# Mutating a nanobody against the chemotaxis protein CheC

The target was CheC, a bacterial chemotaxis protein, although the sequence used may represent only one domain of it. Its binding site was a largely helical surface, with some loop residues, that mixed hydrophobic and acidic side chains.

Target sequence: MFLLSELEEDALKEFFNLGLGMAADSLSQMVHNEVLLKLPKLKVVPYEEATRMLSAGQDEKLVAVRQTFKGELMGTALLVFPGSESLELVRTLLSEDMALEVLAELEQETLLDVGNVILNAFLESFTQMLRLEFEFEEAEFLRGSSRFLLDITSHVAVQGDELVEQATDNDRAFVLMMDFKTSDEENTQHTLSGFVVLLFSKPAMLTLKRELALILANL

Starting nanobody: DVQLVESGGGLVQAGGSLRLSCAASGFPLKNYYIYWGRQAPGKGREWVSGITARTNTPAYAKSVKGRFTISRDNAKNTLYLQMNNLKPEDTALYYCARKESIITADEYWGQGTQVTVSS

The predicted pose of the binder on its target:
Amino acid sequence: MFLLSELEEDALKEFFNLGLGMAADSLSQMVHNEVLLKLPKLKVVPYEEATRMLSAGQDEKLVAVRQTFKGELMGTALLVFPGSESLELVRTLLSEDMALEVLAELEQETLLDVGNVILNAFLESFTQMLRLEFEFEEAEFLRGSSRFLLDITSHVAVQGDELVEQATDNDRAFVLMMDFKTSDEENTQHTLSGFVVLLFSKPAMLTLKRELALILANL
Amino acid sequence: DVQLVESGGGLVQAGGSLRLSCAASGFPLKNYYIYWGRQAPGKGREWVSGITARTNTPAYAKSVKGRFTISRDNAKNTLYLQMNNLKPEDTALYYCARKESIITADEYWGQGTQVTVSS
């Protein structure tokens, strides 16, 4: 049903690499420090498999930034981090020696800003490479298990929006695992692993595959 | 022109109250991360309290939590700091600061307003 050729998969990886490069450049300029985003493994998996991948076999609470997008592609994007590690990212990005309680109060705003940069970089990459136009709506901060986050993301796309596309248990998710690397004031590197999950509507998946085929045919 | 002008400082006895104002011009206050910092004589700058742009969430340094209240009036384009139960160690030059977003390193600082708390 939704089978990518080896060449189509390689093309998608290049699109995601460009988006990650743009996001890393933007974040580095904003924080006045080097931020690296390493190329993830891309997988196109059933929705239930995405839940297992985000959990990594552990029952861990996650923090996430969610954005719905609409236009020529419709769906929802989710940037996910382990909740146990998100406060270290906040401390590093804010470059302030703050008490843990203060960092926790600023976590939501910080992760929303980071998520906006990363997810919008993917939008720009798709717009430039596929000539498809779409917009992200306002970002939302979420906290919960992988199952909770993916369930409400699918549910919102079906019930809470102008998107009338119905999500089913057989829908596919694009799951990208990425490493987020930055340095603190003492040049100690910090690495945080996260995920980007893209849930496209069924028409959007067909549009994406058609556009990939056209690009590859015109090489 | 971007401008931040602090006011409301002065001399007050310990246990007293002051209300600081930071009038912003040249930009809409609601679109930025805005916070109060202070600098006591012989010390570095200290973050005191901020209010987030996206989530409109106030946050406070441990030393002032429960005594200070930050607020923002977007119609007047003004940030406030209500300071209650002031202590001599709160004596400092207080100024507000603006960042494009909370993760942005670049800051714009106002000139500050002096708060002096006597015993």

The nanobody's CDR2 loop lay against the target helix bearing Glu109 and Asp113, while CDR3 reached from that helix to the target's Met30, Val31 and His32. All structures were computed, and every gain or loss in binding was judged from a model of the interface, not measured. Each step made one mutation in the reference, meaning the best design up to that point.

## Step 1: Thr55→Ile

Thr55, in CDR2, rested against the target's Gln108 and hydrogen-bonded to Glu109 through both its backbone and its hydroxyl group. Replacing it with isoleucine caused a large predicted loss. Ile55 kept the Gln108 contact and the backbone bond, so the likely cost lay in exchanging a hydrogen-bond donor for hydrocarbon beside a carboxylate. The starting design remained the reference.

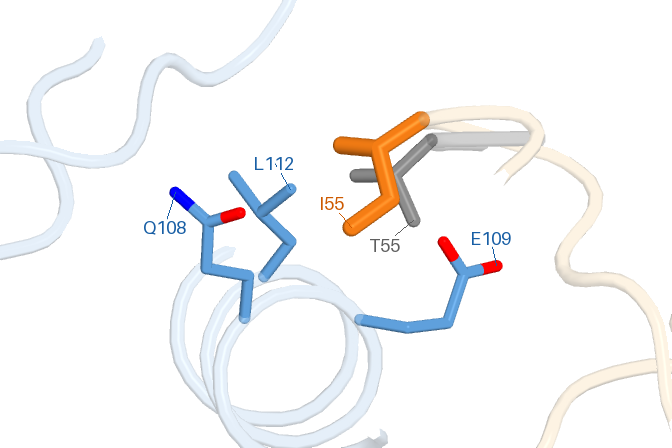
Thr55→Ile near target Gln108, Glu109 and Leu112, with the old side chain in gray, the new one in orange and target residues in blue. The close-ups each come from a single predicted structure, whose polar contacts are dashed; the description keeps to bonds found in a majority of the models.

## Step 2: Thr55→Val

The same threonine was changed to valine, which has nearly the same shape but lacks the hydroxyl that bonded to target Glu109. Predicted binding fell, and the mutation was dropped. Val55 still touched Gln108 but made neither bond to Glu109, and a new contact between binder Lys62 and target Glu101 did not compensate. Because size hardly changed, this comparison pointed to the hydroxyl itself.

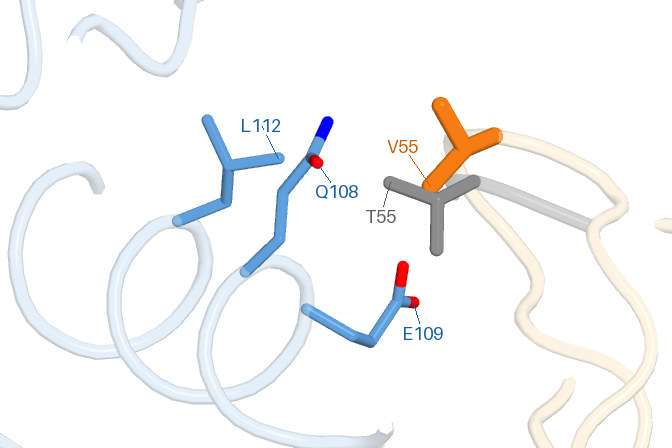
Thr55→Val beside target Gln108, Glu109 and Leu112.

## Step 3: Ile102→Pro

Ile102, in CDR3, nestled among the target's Leu94, Leu106, Glu109 and Thr110, and its backbone hydrogen-bonded to Asp113. Proline brought a large computed loss and was rejected. Pro102 touched only Glu109. Nearby, binder Ser101 gained a bond to Asp113, and binder Ile103 traded its Asp113 contact for one with Val31. Proline has no amide hydrogen to donate and a shorter reach than isoleucine, so it probably sacrificed bonding and packing together.

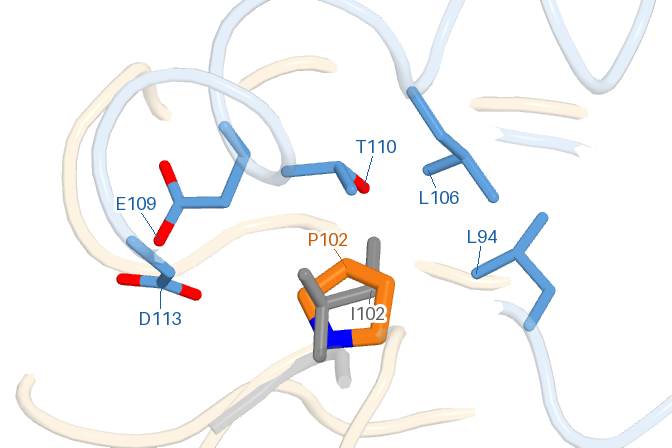
Ile102→Pro among target Leu94, Leu106, Glu109, Thr110 and Asp113.

## Step 4: Thr52→Arg

Thr52, a CDR2 residue lying against target Glu109, was replaced by arginine. The predicted loss was large, leaving the reference unchanged. Arg52 formed a salt bridge with target Glu105 and a hydrogen bond to its backbone, but binder Thr55 lost its hold on Gln108 and Glu109. The long side chain seemed to gain its charge pair by disturbing the rest of the loop.

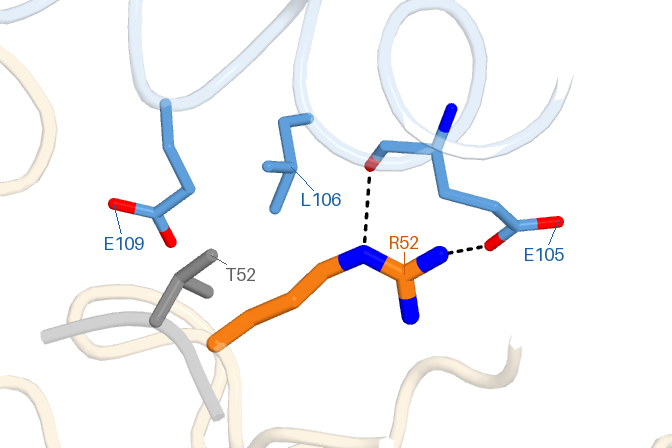
Thr52→Arg with target Glu105, Leu106 and Glu109.

## Step 5: Pro58→Asn

Pro58, also in CDR2, only grazed the target's Glu105. Asparagine in its place gave a predicted gain, and this variant became the reference. Asn58 was just as marginal to the interface, so the contacts did not explain the result. Removing proline's constraint on the backbone may have let the loop settle more comfortably.

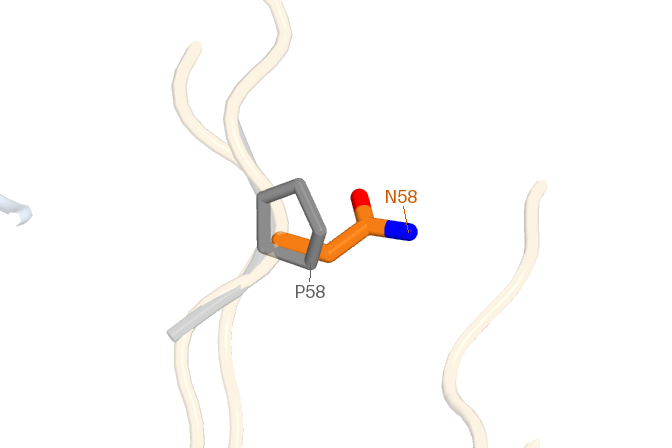
Pro58→Asn, with no target residue near enough to be drawn.

## Step 6: Thr52→Arg alongside Asn58

In the new reference, Thr52 still lay against target Glu109 and was again changed to arginine. A large computed loss followed, and threonine stayed. This time Arg52 touched Glu109 without forming a salt bridge. Binder Ala53 lost its backbone bond to Glu109, and binder Ala59 shifted from target Leu106 to Glu105. In both backgrounds, arginine cost CDR2 some of its bonding to Glu109, suggesting that it was too bulky here.

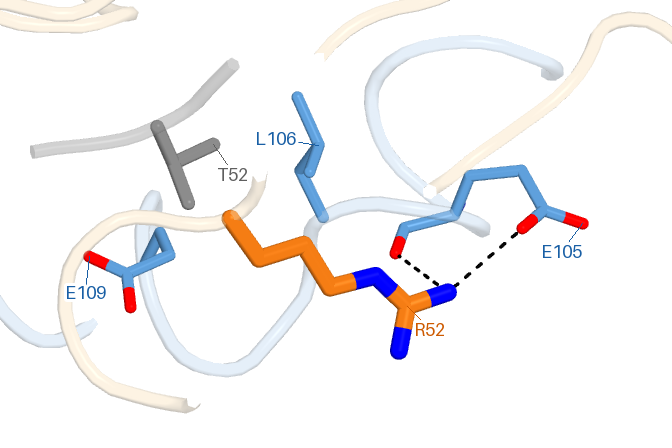
Thr52→Arg shown against target Glu105, Leu106 and Glu109.

## Step 7: Ile102→Lys

Lysine was placed at position 102, where isoleucine had contacted the target's Leu94, Leu106, Glu109, Thr110 and Asp113. The variant suffered a large predicted loss and was discarded. It could not be placed reliably on the target, so no new contacts could be assigned. Despite the nearby acids, a charged group was probably ill suited to the space beside two leucines.

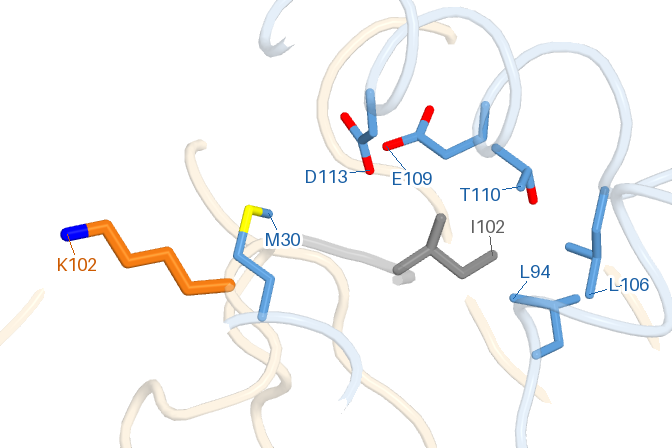
Ile102→Lys, overlaid on the reference pose, with target Met30, Leu94, Leu106, Glu109, Thr110 and Asp113.

## Step 8: Ile103→Trp

The next CDR3 residue, Ile103, touched the target's Met30, Leu93, Thr110, Asp113 and Val114 in this reference. With tryptophan there, predicted binding dropped sharply, and isoleucine was retained. The model gave no trustworthy arrangement of the complex. Tryptophan is also hydrophobic, but its broad, rigid ring may not have fitted between the target's helices.

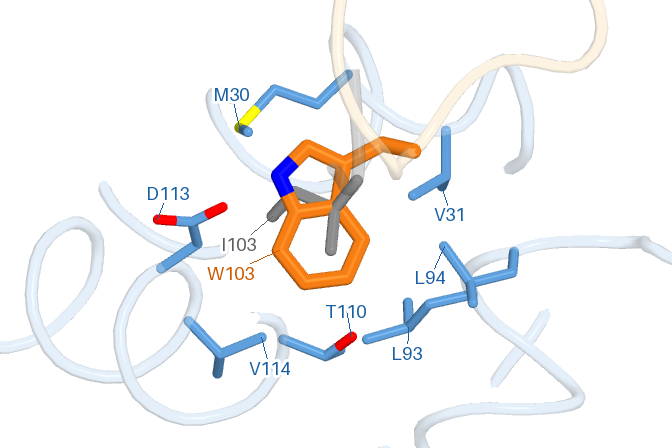
Ile103→Trp amid target Met30, Val31, Leu93, Leu94, Thr110, Asp113 and Val114.

## Step 9: Asn58→Asp

Asn58, which scarcely reached target Glu105, was exchanged for its acidic counterpart. The prediction was essentially unchanged, so the reference kept asparagine. Asp58 made no consistent contact with the target. The similar showing of a neutral and a charged residue fitted the idea that the earlier gain came from removing proline.

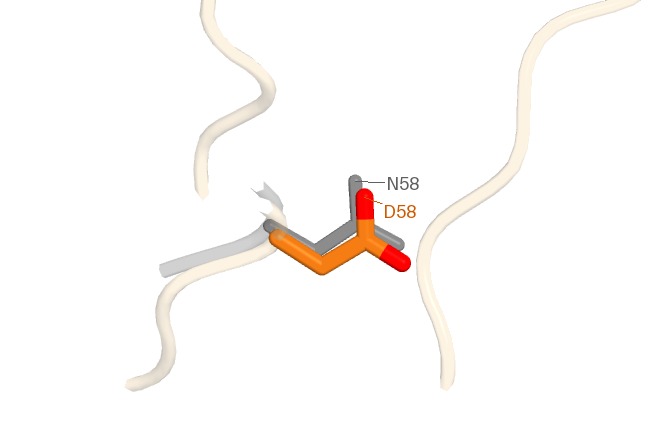
Asn58→Asp, with no target residue within drawing distance.

## Step 10: Thr55→His

Histidine replaced Thr55, which still touched target Gln108 and bonded twice to Glu109. The outcome was a predicted loss, and the mutation was not kept. His55 lay against Glu109 and hydrogen-bonded to it, but the backbone bonds from binder residues 53, 54 and 55 all disappeared. New contacts, including a salt bridge from binder Arg54 to Glu109, did not make up the difference. Apparently the donor at position 55 also had to be small enough to preserve the loop's fit.

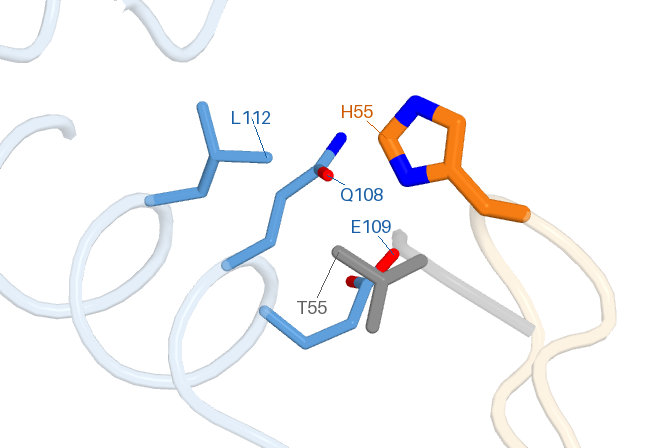
Thr55→His next to target Gln108, Glu109 and Leu112.

## Step 11: Ala105→Ser

Ala105, in CDR3, shared a backbone-to-backbone hydrogen bond with target Met30 and touched Val31 and His32. Serine produced neither a clear gain nor a clear loss in predicted binding, and alanine stayed. Ser105 retained the Met30 bond and the His32 contact while bonding to the backbone of Val31. Binder Ser101 and Thr104 also gained bonds, to Asp113 and the Met30 backbone respectively. These additions may merely have repaid the cost of taking polar groups out of water.

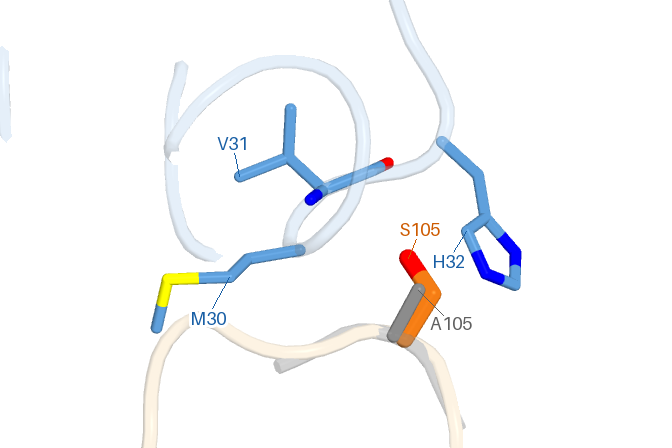
Ala105→Ser beside target Met30, Val31 and His32.

## Step 12: Tyr35→Lys

Tyr35, in CDR1, made only glancing contact with Glu96 in a target loop. Changing it to lysine yielded a predicted gain, and the design carrying both Lys35 and Asn58 became the reference. Lys35 formed a salt bridge with Glu96. This pairing probably outweighed two apparent drawbacks: binder Glu107 now lay near the similarly charged Glu96, and binder Ile103 no longer touched target Thr110.

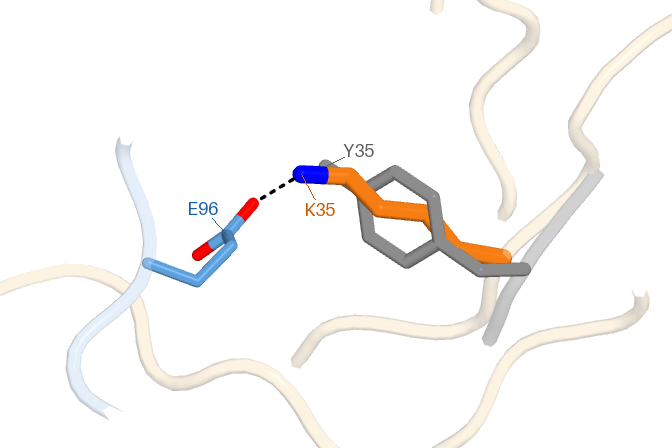
Tyr35→Lys with target Glu96.

## Step 13: Arg54→Lys

Arg54, in CDR2, formed a salt bridge with target Asp113, leaned on Glu109 and Leu112, and bonded to Glu109 through its backbone. Lysine left computed binding about level and was not adopted. Lys54 reproduced all of those interactions, suggesting that a long, positively charged side chain sufficed, with no special need for arginine's guanidinium group.

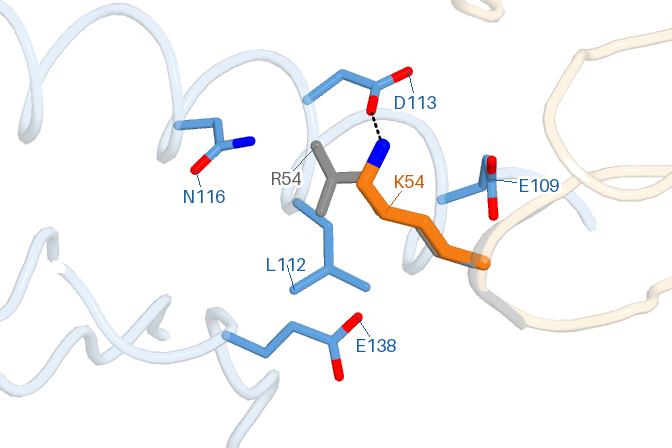
Arg54→Lys near target Glu109, Leu112, Asp113, Asn116 and Glu138.

## Step 14: Ile103→Arg

Ile103, now in contact with target Met30 and Asp113, was mutated to arginine. A large predicted loss ruled the change out. No dependable binding geometry emerged, so any explanation was tentative. Arginine might have paired with Asp113, but like tryptophan it was probably too large for the site, and it also brought charge to a mostly nonpolar patch.

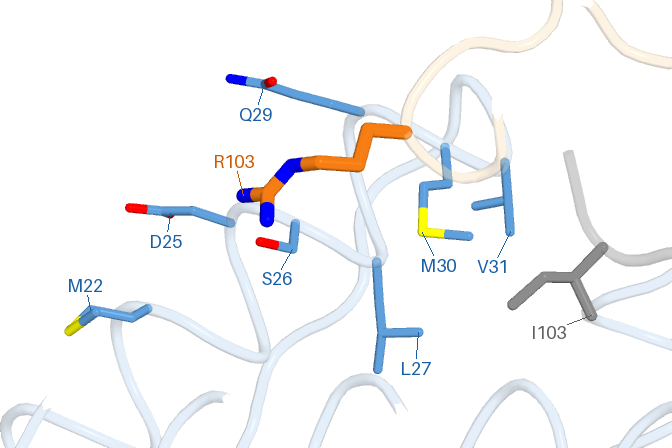
Ile103→Arg, overlaid on the reference pose, with target Met22, Asp25, Ser26, Leu27, Gln29, Met30 and Val31.

## Step 15: Thr55→Trp

Tryptophan was substituted for Thr55, the partner of target Gln108 and Glu109. The modelled loss was large, and the reference stood. Trp55 touched Gln108 but made no bond to Glu109, and binder Ala53 lost its bond as well. Binder Arg54 gained a salt bridge to Glu109 and binder Ile103 regained Thr110, without offsetting the damage. The ring seemed to combine the loss of the hydroxyl with crowding of the loop.

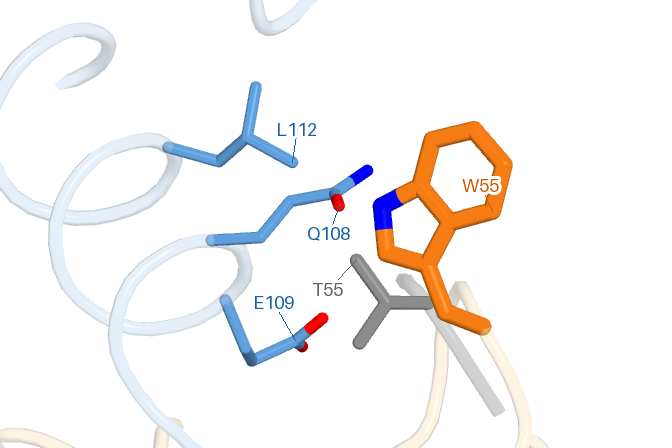
Thr55→Trp alongside target Gln108, Glu109 and Leu112.

## The design with Tyr35→Lys and Pro58→Asn

The best design carried Tyr35→Lys and Pro58→Asn. It was predicted to bind better than the starting nanobody, and its interface was modelled with confidence.

Final nanobody: DVQLVESGGGLVQAGGSLRLSCAASGFPLKNYYIKWGRQAPGKGREWVSGITARTNTNAYAKSVKGRFTISRDNAKNTLYLQMNNLKPEDTALYYCARKESIITADEYWGQGTQVTVSS

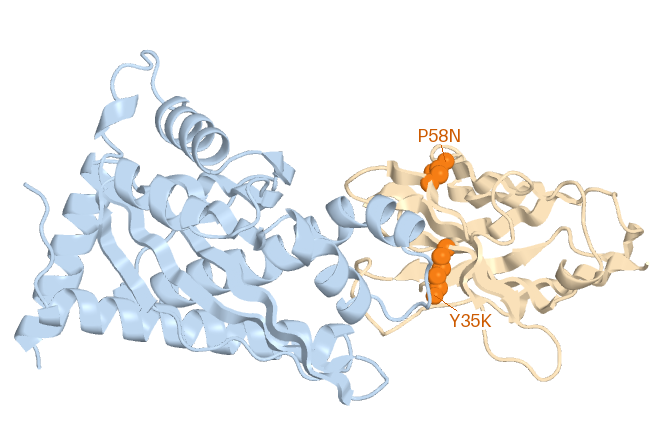
The final complex, with the target in pale blue, the nanobody in pale orange, and its Lys35 and Asn58 side chains as orange spheres.

## What the predictions favored against CheC

The predictions favored a CDR2 loop fitted closely around target Glu109, with hydrogen bonds from the backbone of binder residues 53 to 55 and from the Thr55 hydroxyl. Threonine outperformed every nonpolar or larger replacement tried at position 55, and it outperformed arginine at position 52. In CDR3, the models preferred medium-sized aliphatic side chains, with Ile102 against target Leu94 and Leu106 and Ile103 against target Met30. Proline or lysine at 102 and tryptophan or arginine at 103 were substitutions to avoid.

Although the site was acidic, positive charge was favored only at particular binder positions: lysine at 35, facing target Glu96, and either arginine or lysine at 54, facing target Asp113. Binder position 58 did better with a small polar residue than with proline, and position 105 accepted alanine or serine. The framework added untested support, with Trp47 against target Glu96, Met98 and Val102, and Lys65 paired with target Glu105. Both predicted gains came from residues that had hardly touched the target, while the closely fitted core was best left intact.